Biochemist: A lone histidine sits on a helix at this site, beside a hydrophobic stretch and several acidic side chains. What protein is this, and what faces it?

Structural biologist: The target is the RNA polymerase sigma-B factor from Glycomyces, possibly just one domain of it, and the binder is a nanobody. Every structure and every effect on binding here is computed rather than measured.

Biochemist: The target sequence is MLVQHLPVPSTPTRADEFTPLLAQLQGLADGDPRAGLVREEVVIAAVPLLHHIAYRFTGRGLPQDQLLEIAAAALNAAVDRFTQARSGDFLAYAVPRIADELRRRCHTES

The starting nanobody, numbered sequentially along its chain, is QVQLVESGGGLVQPGGSLRLSCVASGFISSTTIMNWFRQAPGKEREFVAGVYRAVPGTYYADSVKGRFTVSRDDAKNTVYLQMNSLKPEDTGVYYCKRFDFVTLRSLWGQGTQVTVSS

Predicted starting complex, target first:
Amino acid sequence: MLVQHLPVPSTPTRADEFTPLLAQLQGLADGDPRAGLVREEVVIAAVPLLHHIAYRFTGRGLPQDQLLEIAAAALNAAVDRFTQARSGDFLAYAVPRIADELRRRCHTES
Amino acid sequence: QVQLVESGGGLVQPGGSLRLSCVASGFISSTTIMNWFRQAPGKEREFVAGVYRAVPGTYYADSVKGRFTVSRDDAKNTVYLQMNSLKPEDTGVYYCKRFDFVTLRSLWGQGTQVTVSS
């Protein structure tokens, strides 16, 4: 019964999977309809990461679905800020920011 | 206008099985997760299981691993929860929830009652 396995890359997502996607997103002109599709690819690739990060905050006063939603919002904000002025390792940039936002929300809403 | 409708709940004896369905009307994007939650009387709503539209795999709460199976039929916009080896602690209202990771929009169904008792 394979349903007991999470579909986990051995890391939540490898940095090399994000580099071409973020570069692609950074290279698109304002209003290019492809930006939404590339954003979707980034988000889909990051889903296992969001689950792993959000799981660390279970039991701190917020329901599990809200933790995942907060993580998703933080990811989208990290993508926006990263594509504006950043280069390098997206995961190294994004992960601390997602964790910080979850920590902040657990403190203020619990 | 999108709606989620759960069905398949009922009264069952401990050790029994039920299969819940959640039918979505309208467009469901590739960045969507479909989750099952449950709420017992006097308790907070808790995550049970989830499946993504585009991401392979399924996710389960520890309390249901090995007993529950979530699956989907994309042609019917339907998600299923197969519940086996049911226990009285599984009693509650089961809700289907959709969340889109890009638009950040969520939608809840109305719930279906599951009662596990002798």

How do they meet?

Structural biologist: The histidine is the target's H51. The binder's CDR2 covers it and the target's nearby I44 and V47, while CDR1 touches the target's E40 and I44. CDR3 reaches across the target's helices, from R39 to N76, and framework F37 lies against the target's D65. This design is the first baseline, and each candidate is built on the baseline of the moment and compared with it.

Biochemist: What does P56S do in CDR2?

Structural biologist: It brings a large predicted loss. Neither proline nor serine touches the target steadily, so the contacts don't explain it. Proline restricts the backbone and may hold the loop in a useful shape.

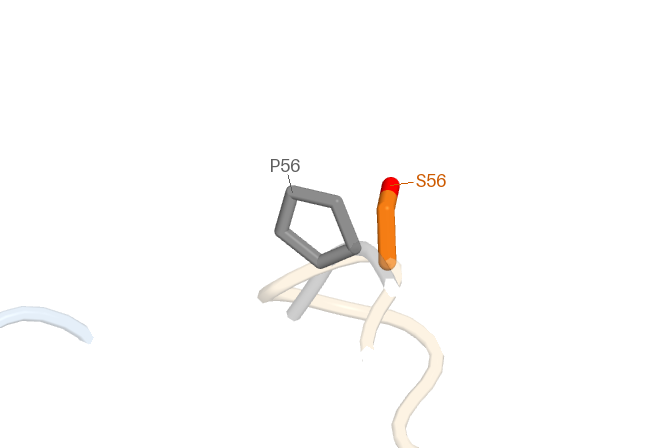
P56S with the old binder laid onto the new pose, where no target residue is close enough to draw; in close-ups, old side chains are gray, new ones orange and target residues blue. In every panel, a dashed line is a polar contact in that particular model; the text counts only contacts that most of the models share.

Biochemist: And K97R in CDR3?

Structural biologist: Computed binding goes down sharply. The lysine forms salt bridges with the target's D65 and E69, whereas the arginine candidate cannot be placed reliably. The charge is retained, so perhaps the broader guanidinium group fits poorly.

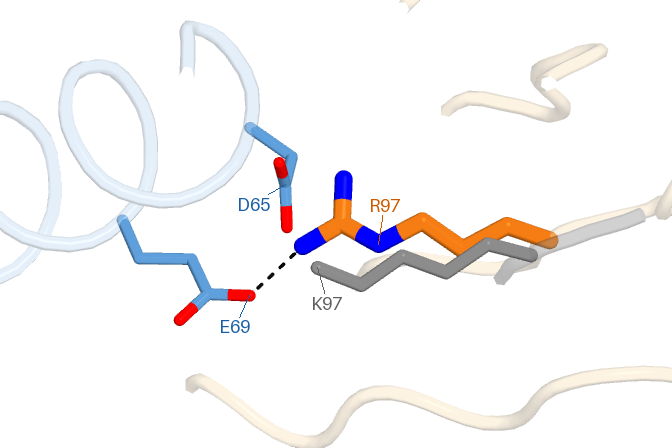
K97R with the target's D65 and E69.

Biochemist: What about K97F with F99V, both in CDR3?

Structural biologist: Predicted affinity is much lower, and the pose is uncertain. The pair removes the charge facing the target's D65 and E69, along with the ring resting on its E69 and A72. Either could matter.

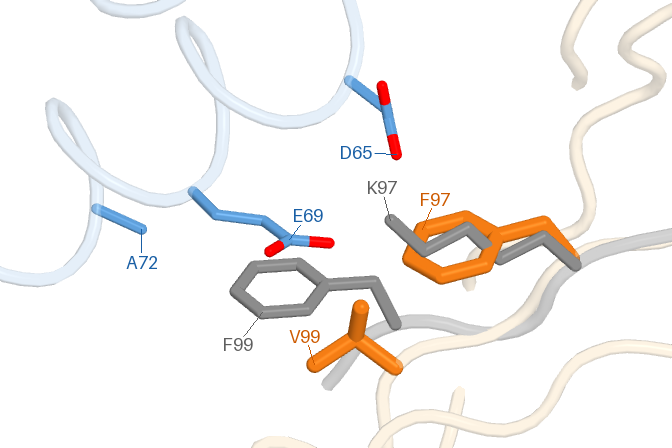
K97F and F99V laid onto the earlier design's pose, with the target's D65, E69 and A72.

Biochemist: How does V55I in CDR2 fare with F99K?

Structural biologist: Predicted binding is greatly reduced, with no dependable pose. In the baseline, V55 touches the target's I44 and V47, and F99 covers its E69 and A72. Lysine might seem suited to a glutamate, but it gives up a flat packing surface. Its effect cannot be separated from the isoleucine's.

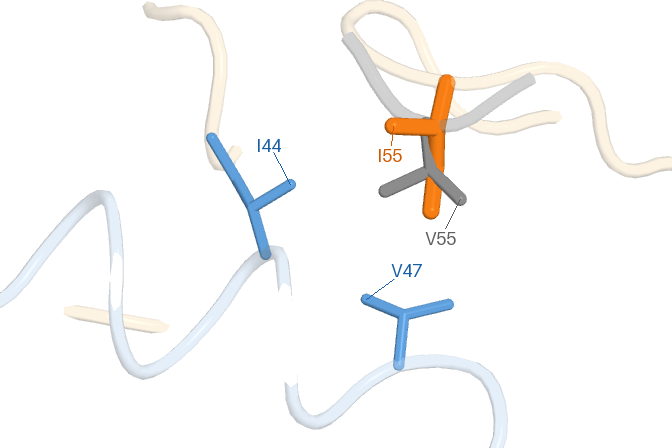
V55I with the target's I44 and V47.

Biochemist: Suppose T31S in CDR1 comes with G57L in CDR2.

Structural biologist: That is a predicted gain, and both changes enter the baseline. Serine only grazes the target's E40 and I44, where threonine packs, but leucine reaches the target's H51, where glycine has no steady contact. The pose shifts, separating the binder's V55 from the target's V47 and its F101 from the target's L68. Covering the histidine ring may help, though neither change is isolated.

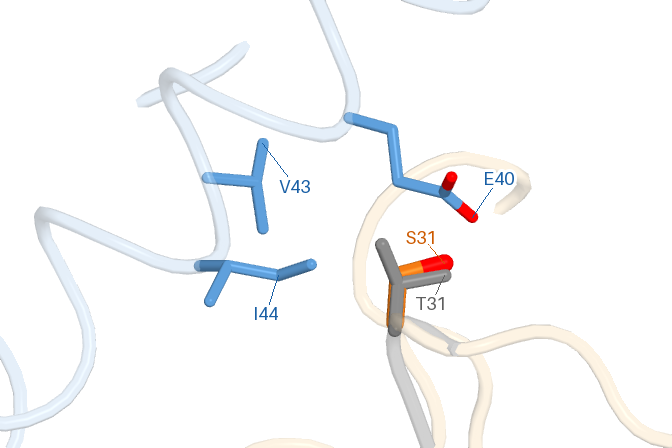
T31S with the target's E40, V43 and I44.

Biochemist: What happens with F101H in CDR3?

Structural biologist: There is a large predicted loss, and the binder has no clear placement. Phenylalanine sits against the target's V43, L50 and A72, with its backbone hydrogen-bonded to the target's N76. A polar imidazole probably suits those nonpolar neighbours badly.

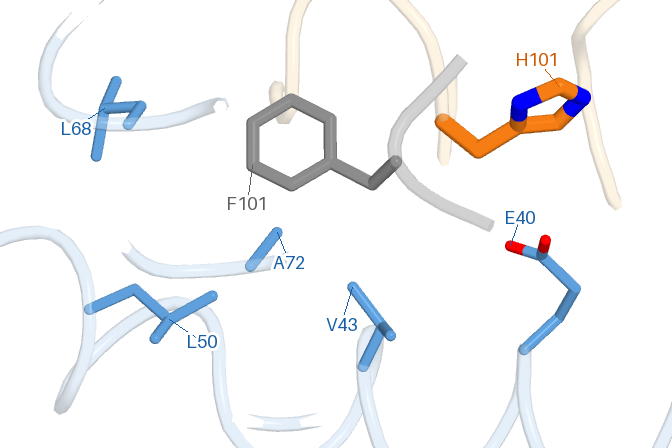
F101H with the target's E40, V43, L50, L68 and A72.

Biochemist: And Y59R in CDR2 with L104P in CDR3?

Structural biologist: Computed binding goes far down. Tyrosine contacts the target's H51 and L68; arginine keeps H51 and trades L68 for L6. Proline touches the target's A72 and A73 just as leucine does. Those contacts hardly explain so large a drop. Proline might strain CDR3, but the arginine could equally be responsible.

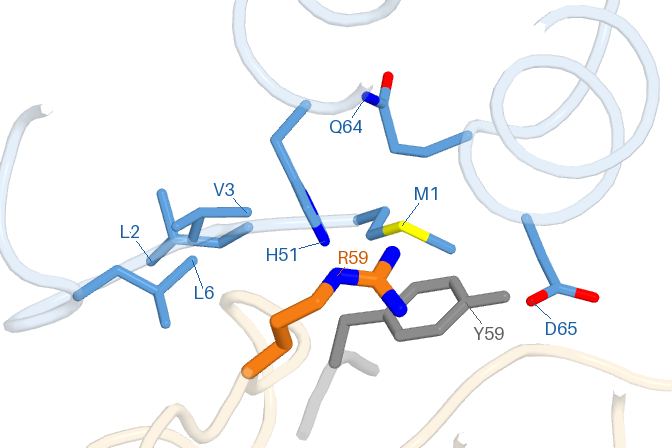
Y59R with the target's M1, L2, V3, L6, H51, Q64 and D65.

Biochemist: How about Y52N and L57R together in CDR2?

Structural biologist: Predicted binding is heavily reduced, and no trustworthy pose emerges. The baseline's Y52 lies against the target's V47 and H51 and hydrogen-bonds to that histidine, which the binder's L57 also touches. A short amide and a charged chain plausibly cover this patch poorly, although their shares are unknown.

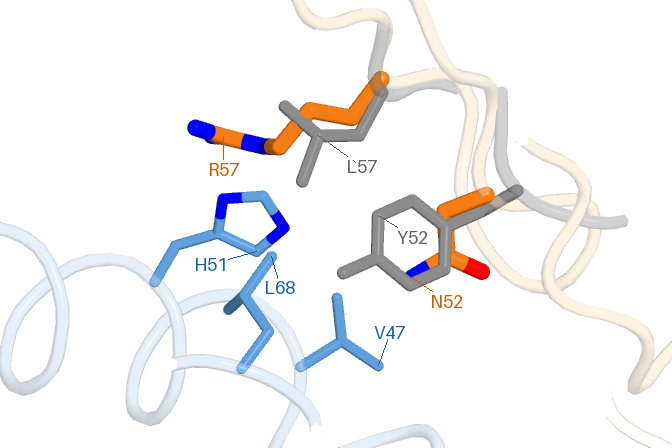
Y52N and L57R laid onto the earlier design's pose, with the target's V47, H51 and L68.

Biochemist: What does S30R do in CDR1?

Structural biologist: Predicted binding is improved, so R30 is carried forward. Serine by now only brushes the target's E40 and I44. Arginine forms a salt bridge with the target's E41 and packs against I44, suggesting that a long, positively charged chain suits this acidic and hydrophobic edge. Elsewhere, the binder's V55 regains the target's V47, Y59 reaches the target's Q64, and F99 leaves the target's A72.

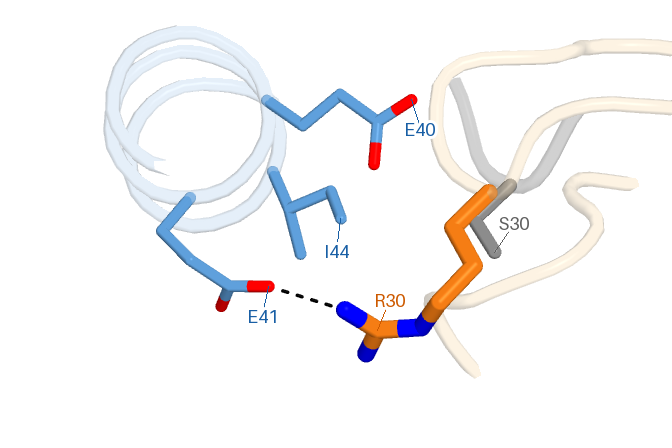
S30R with the target's E40, E41 and I44.

Biochemist: And S29D, next door?

Structural biologist: Predicted binding is essentially unchanged, so the baseline stands. Serine scarcely meets the target's E40, and aspartate puts a like charge near it. Meanwhile the binder's L57 and Y59 pick up the target's P7 and L6 respectively, and Y59 loses Q64. Any repulsion seems mild or offset.

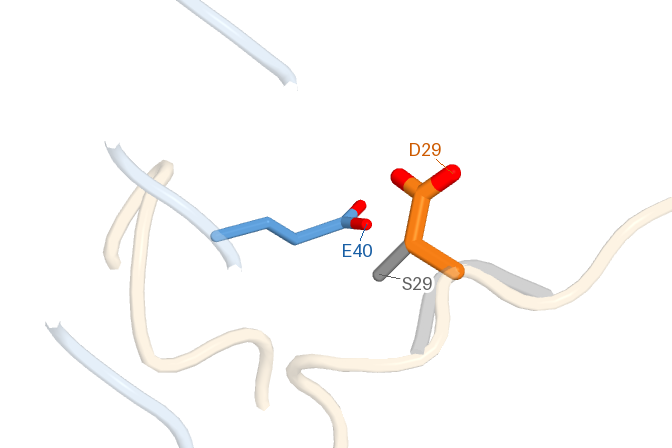
S29D with the target's E40.

Biochemist: What comes of L57H with Y59D in CDR2?

Structural biologist: Computed binding stays about level, and neither is kept. The new histidine packs on the target's H51 as leucine does. Aspartate gives up tyrosine's contacts with the target's Q64 and L68 and only skims H51, while the binder's F99 recovers the target's A72. The tyrosine appears dispensable, at least in this pairing.

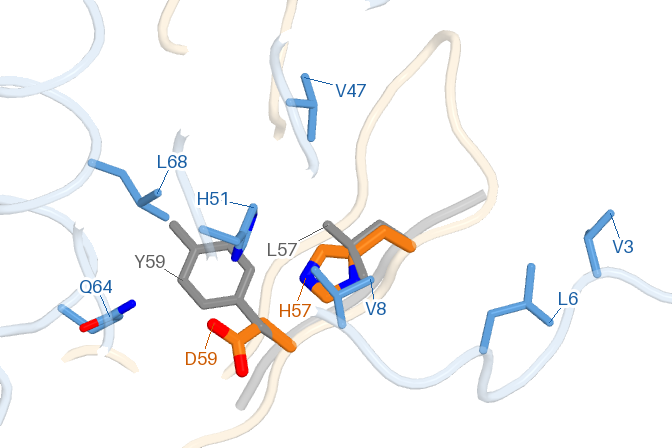
Y59D and L57H with the target's V3, L6, V8, V47, H51, Q64 and L68.

Biochemist: And T58V with Y59F in the same loop?

Structural biologist: Predicted affinity is much the same, leaving the baseline in place. Valine reaches the target's L6, where threonine has no steady partner. Phenylalanine retains the target's H51 but loses Q64 and L68, and the binder's F99 again meets the target's A72. The exchanges may simply balance.

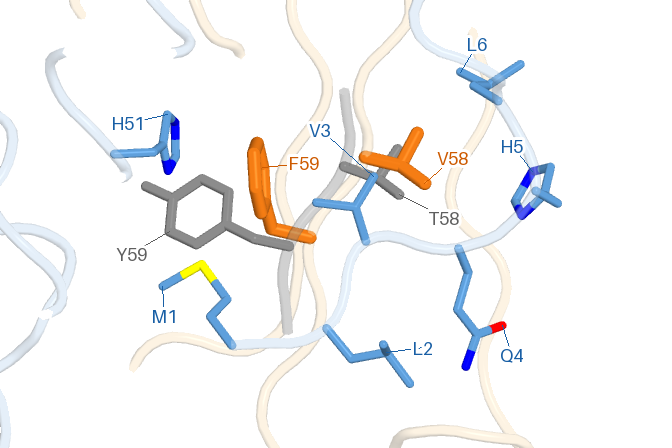
Y59F and T58V with the target's M1, L2, V3, Q4, H5, L6 and H51.

Biochemist: Back in CDR3, what about F101L?

Structural biologist: Predicted affinity is higher, and L101 joins the baseline. Leucine loses the target's V43 but keeps L50, A72 and the backbone hydrogen bond to N76. The pose shifts: the binder's I33 and Y52 meet the target's L68, its framework F47 meets the target's Q64, and its Y59 leaves the target's H51. Given the histidine result, this position seems to need a nonpolar side chain, and the smaller leucine may let the surrounding surfaces settle together.

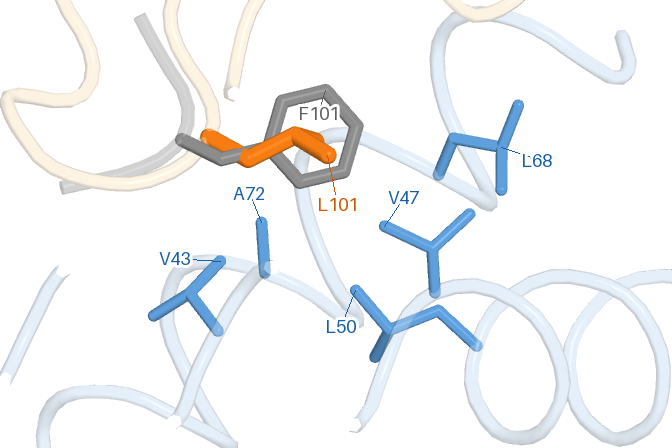
F101L with the target's V43, V47, L50, L68 and A72.

Biochemist: What does A54M do in CDR2?

Structural biologist: It leaves predicted binding about the same and is not adopted. Methionine packs against the target's I44 and V47, which alanine now hardly reaches. The cost of ordering a flexible chain may cancel the added contact.

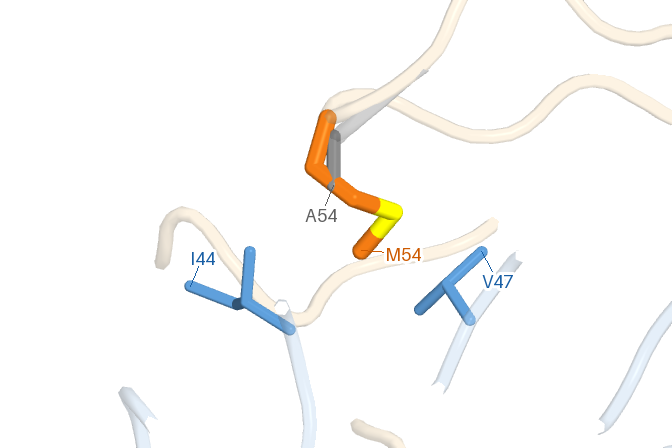
A54M with the target's I44 and V47.

Biochemist: And its neighbour, V55M?

Structural biologist: Computed binding hardly moves, so valine stays. Methionine keeps the target's V47 and adds P48. There is apparently room for a longer hydrophobic chain, but little reward for it.

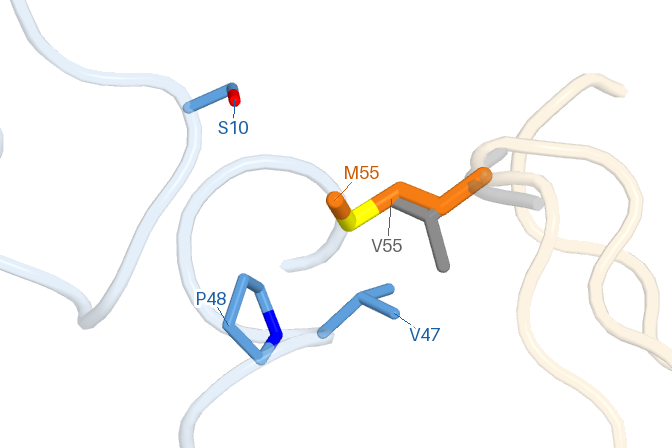
V55M with the target's S10, V47 and P48.

Biochemist: How does V102H in CDR3 fare?

Structural biologist: Predicted binding is about unchanged, and the baseline holds. Both side chains lie against the target's R39, E40 and V43, and with histidine the binder's A54 also packs on the target's V47. These partly charged surroundings probably accommodate a polar ring better than those of position 101.

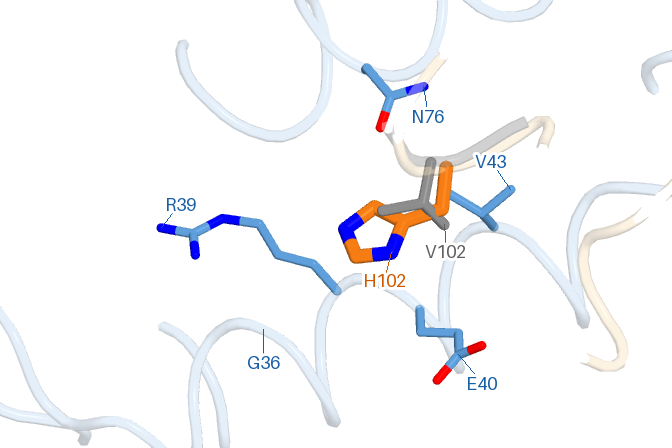
V102H with the target's G36, R39, E40, V43 and N76.

Biochemist: What about N35T in CDR1 with L57F in CDR2?

Structural biologist: The pair gives a predicted loss. Threonine drops asparagine's faint contact with the target's D65, and phenylalanine moves to the target's L6 and V47 in place of leucine's H51. The pose shifts, returning the binder's Y59 to H51 but undoing the I33, F47 and Y52 contacts that arrive with F101L. That rearrangement may be the cost, whichever change causes it.

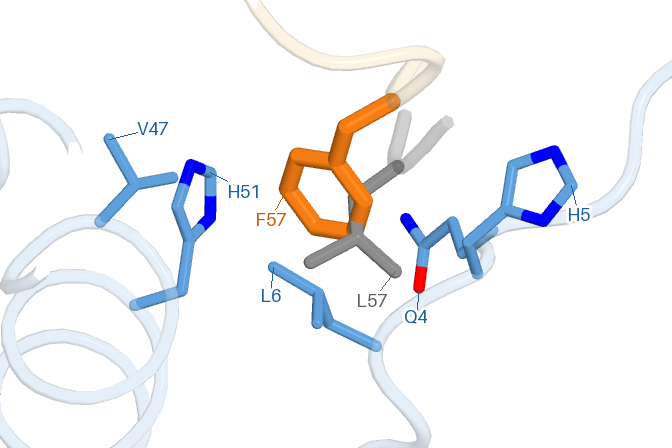
L57F with the target's Q4, H5, L6, V47 and H51.

Biochemist: And F99H in CDR3?

Structural biologist: Computed binding goes down. Both rings rest on the target's E69, but the binder's I33 loses the target's L68 while its Y59 regains the target's H51. Valine and lysine here also belong to candidates with predicted losses, albeit with other changes, so a large nonpolar ring may fit best.

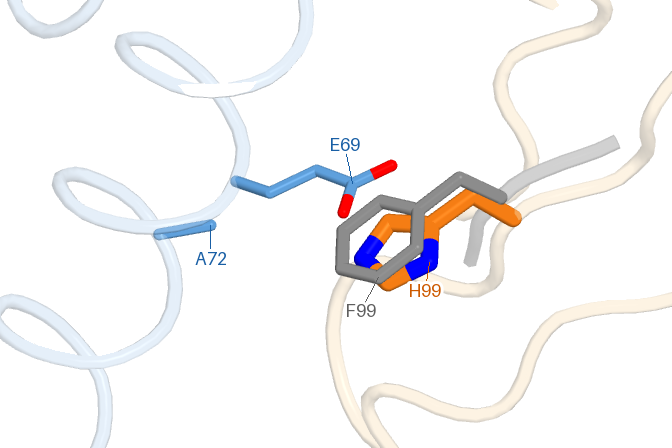
F99H with the target's E69 and A72.

Biochemist: Which design comes out best overall?

Structural biologist: The one carrying S30R, T31S, G57L and F101L. Its predicted binding is greatly improved over the start, and its interface is modelled with confidence.

Its sequence is QVQLVESGGGLVQPGGSLRLSCVASGFISRSTIMNWFRQAPGKEREFVAGVYRAVPLTYYADSVKGRFTVSRDDAKNTVYLQMNSLKPEDTGVYYCKRFDLVTLRSLWGQGTQVTVSS

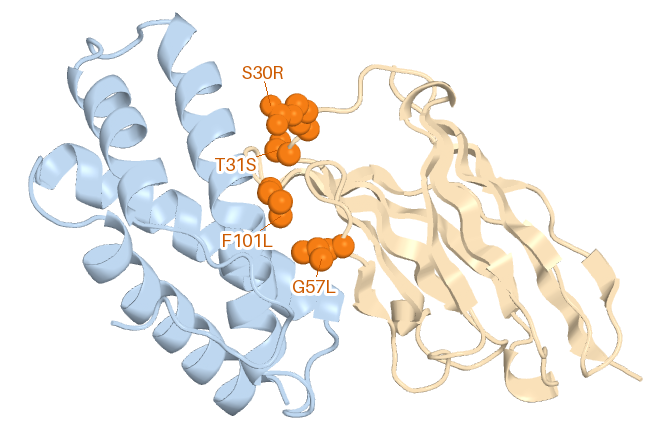
The whole final complex, with the target pale blue, the binder pale orange and the side chains that differ from the start as orange spheres.

Biochemist: So what does this target want from a binder?

Structural biologist: The predictions favor nonpolar packing along its helices, with a few well-placed polar contacts. In CDR3, that means leucine at 101 against the target's L50 and A72, with a backbone hydrogen bond to N76, plus lysine at 97 and phenylalanine at 99, both meeting the target's E69. The binder's V102 and L104 extend that surface.

In CDR2, they favor proline at 56, tyrosine at 52 hydrogen-bonding to the target's H51, and leucine at 57 against the same ring, though the evidence for those two comes from paired changes. The binder's I33, F37, F47 and Y59 cover the target's P63 to L68 region. Arginine is favored at 30, although in the final pose it packs on the target's I44 without the earlier salt bridge.

Binder positions 29, 54, 55 and 102 tolerate some substitutions with no predicted gain, so extra contact alone is not enough. The predictions argue against serine at 56, arginine at 97, histidine at 99 or 101, and combinations that strip both the charge at 97 and the ring at 99, or the nonpolar cover around the target's H51.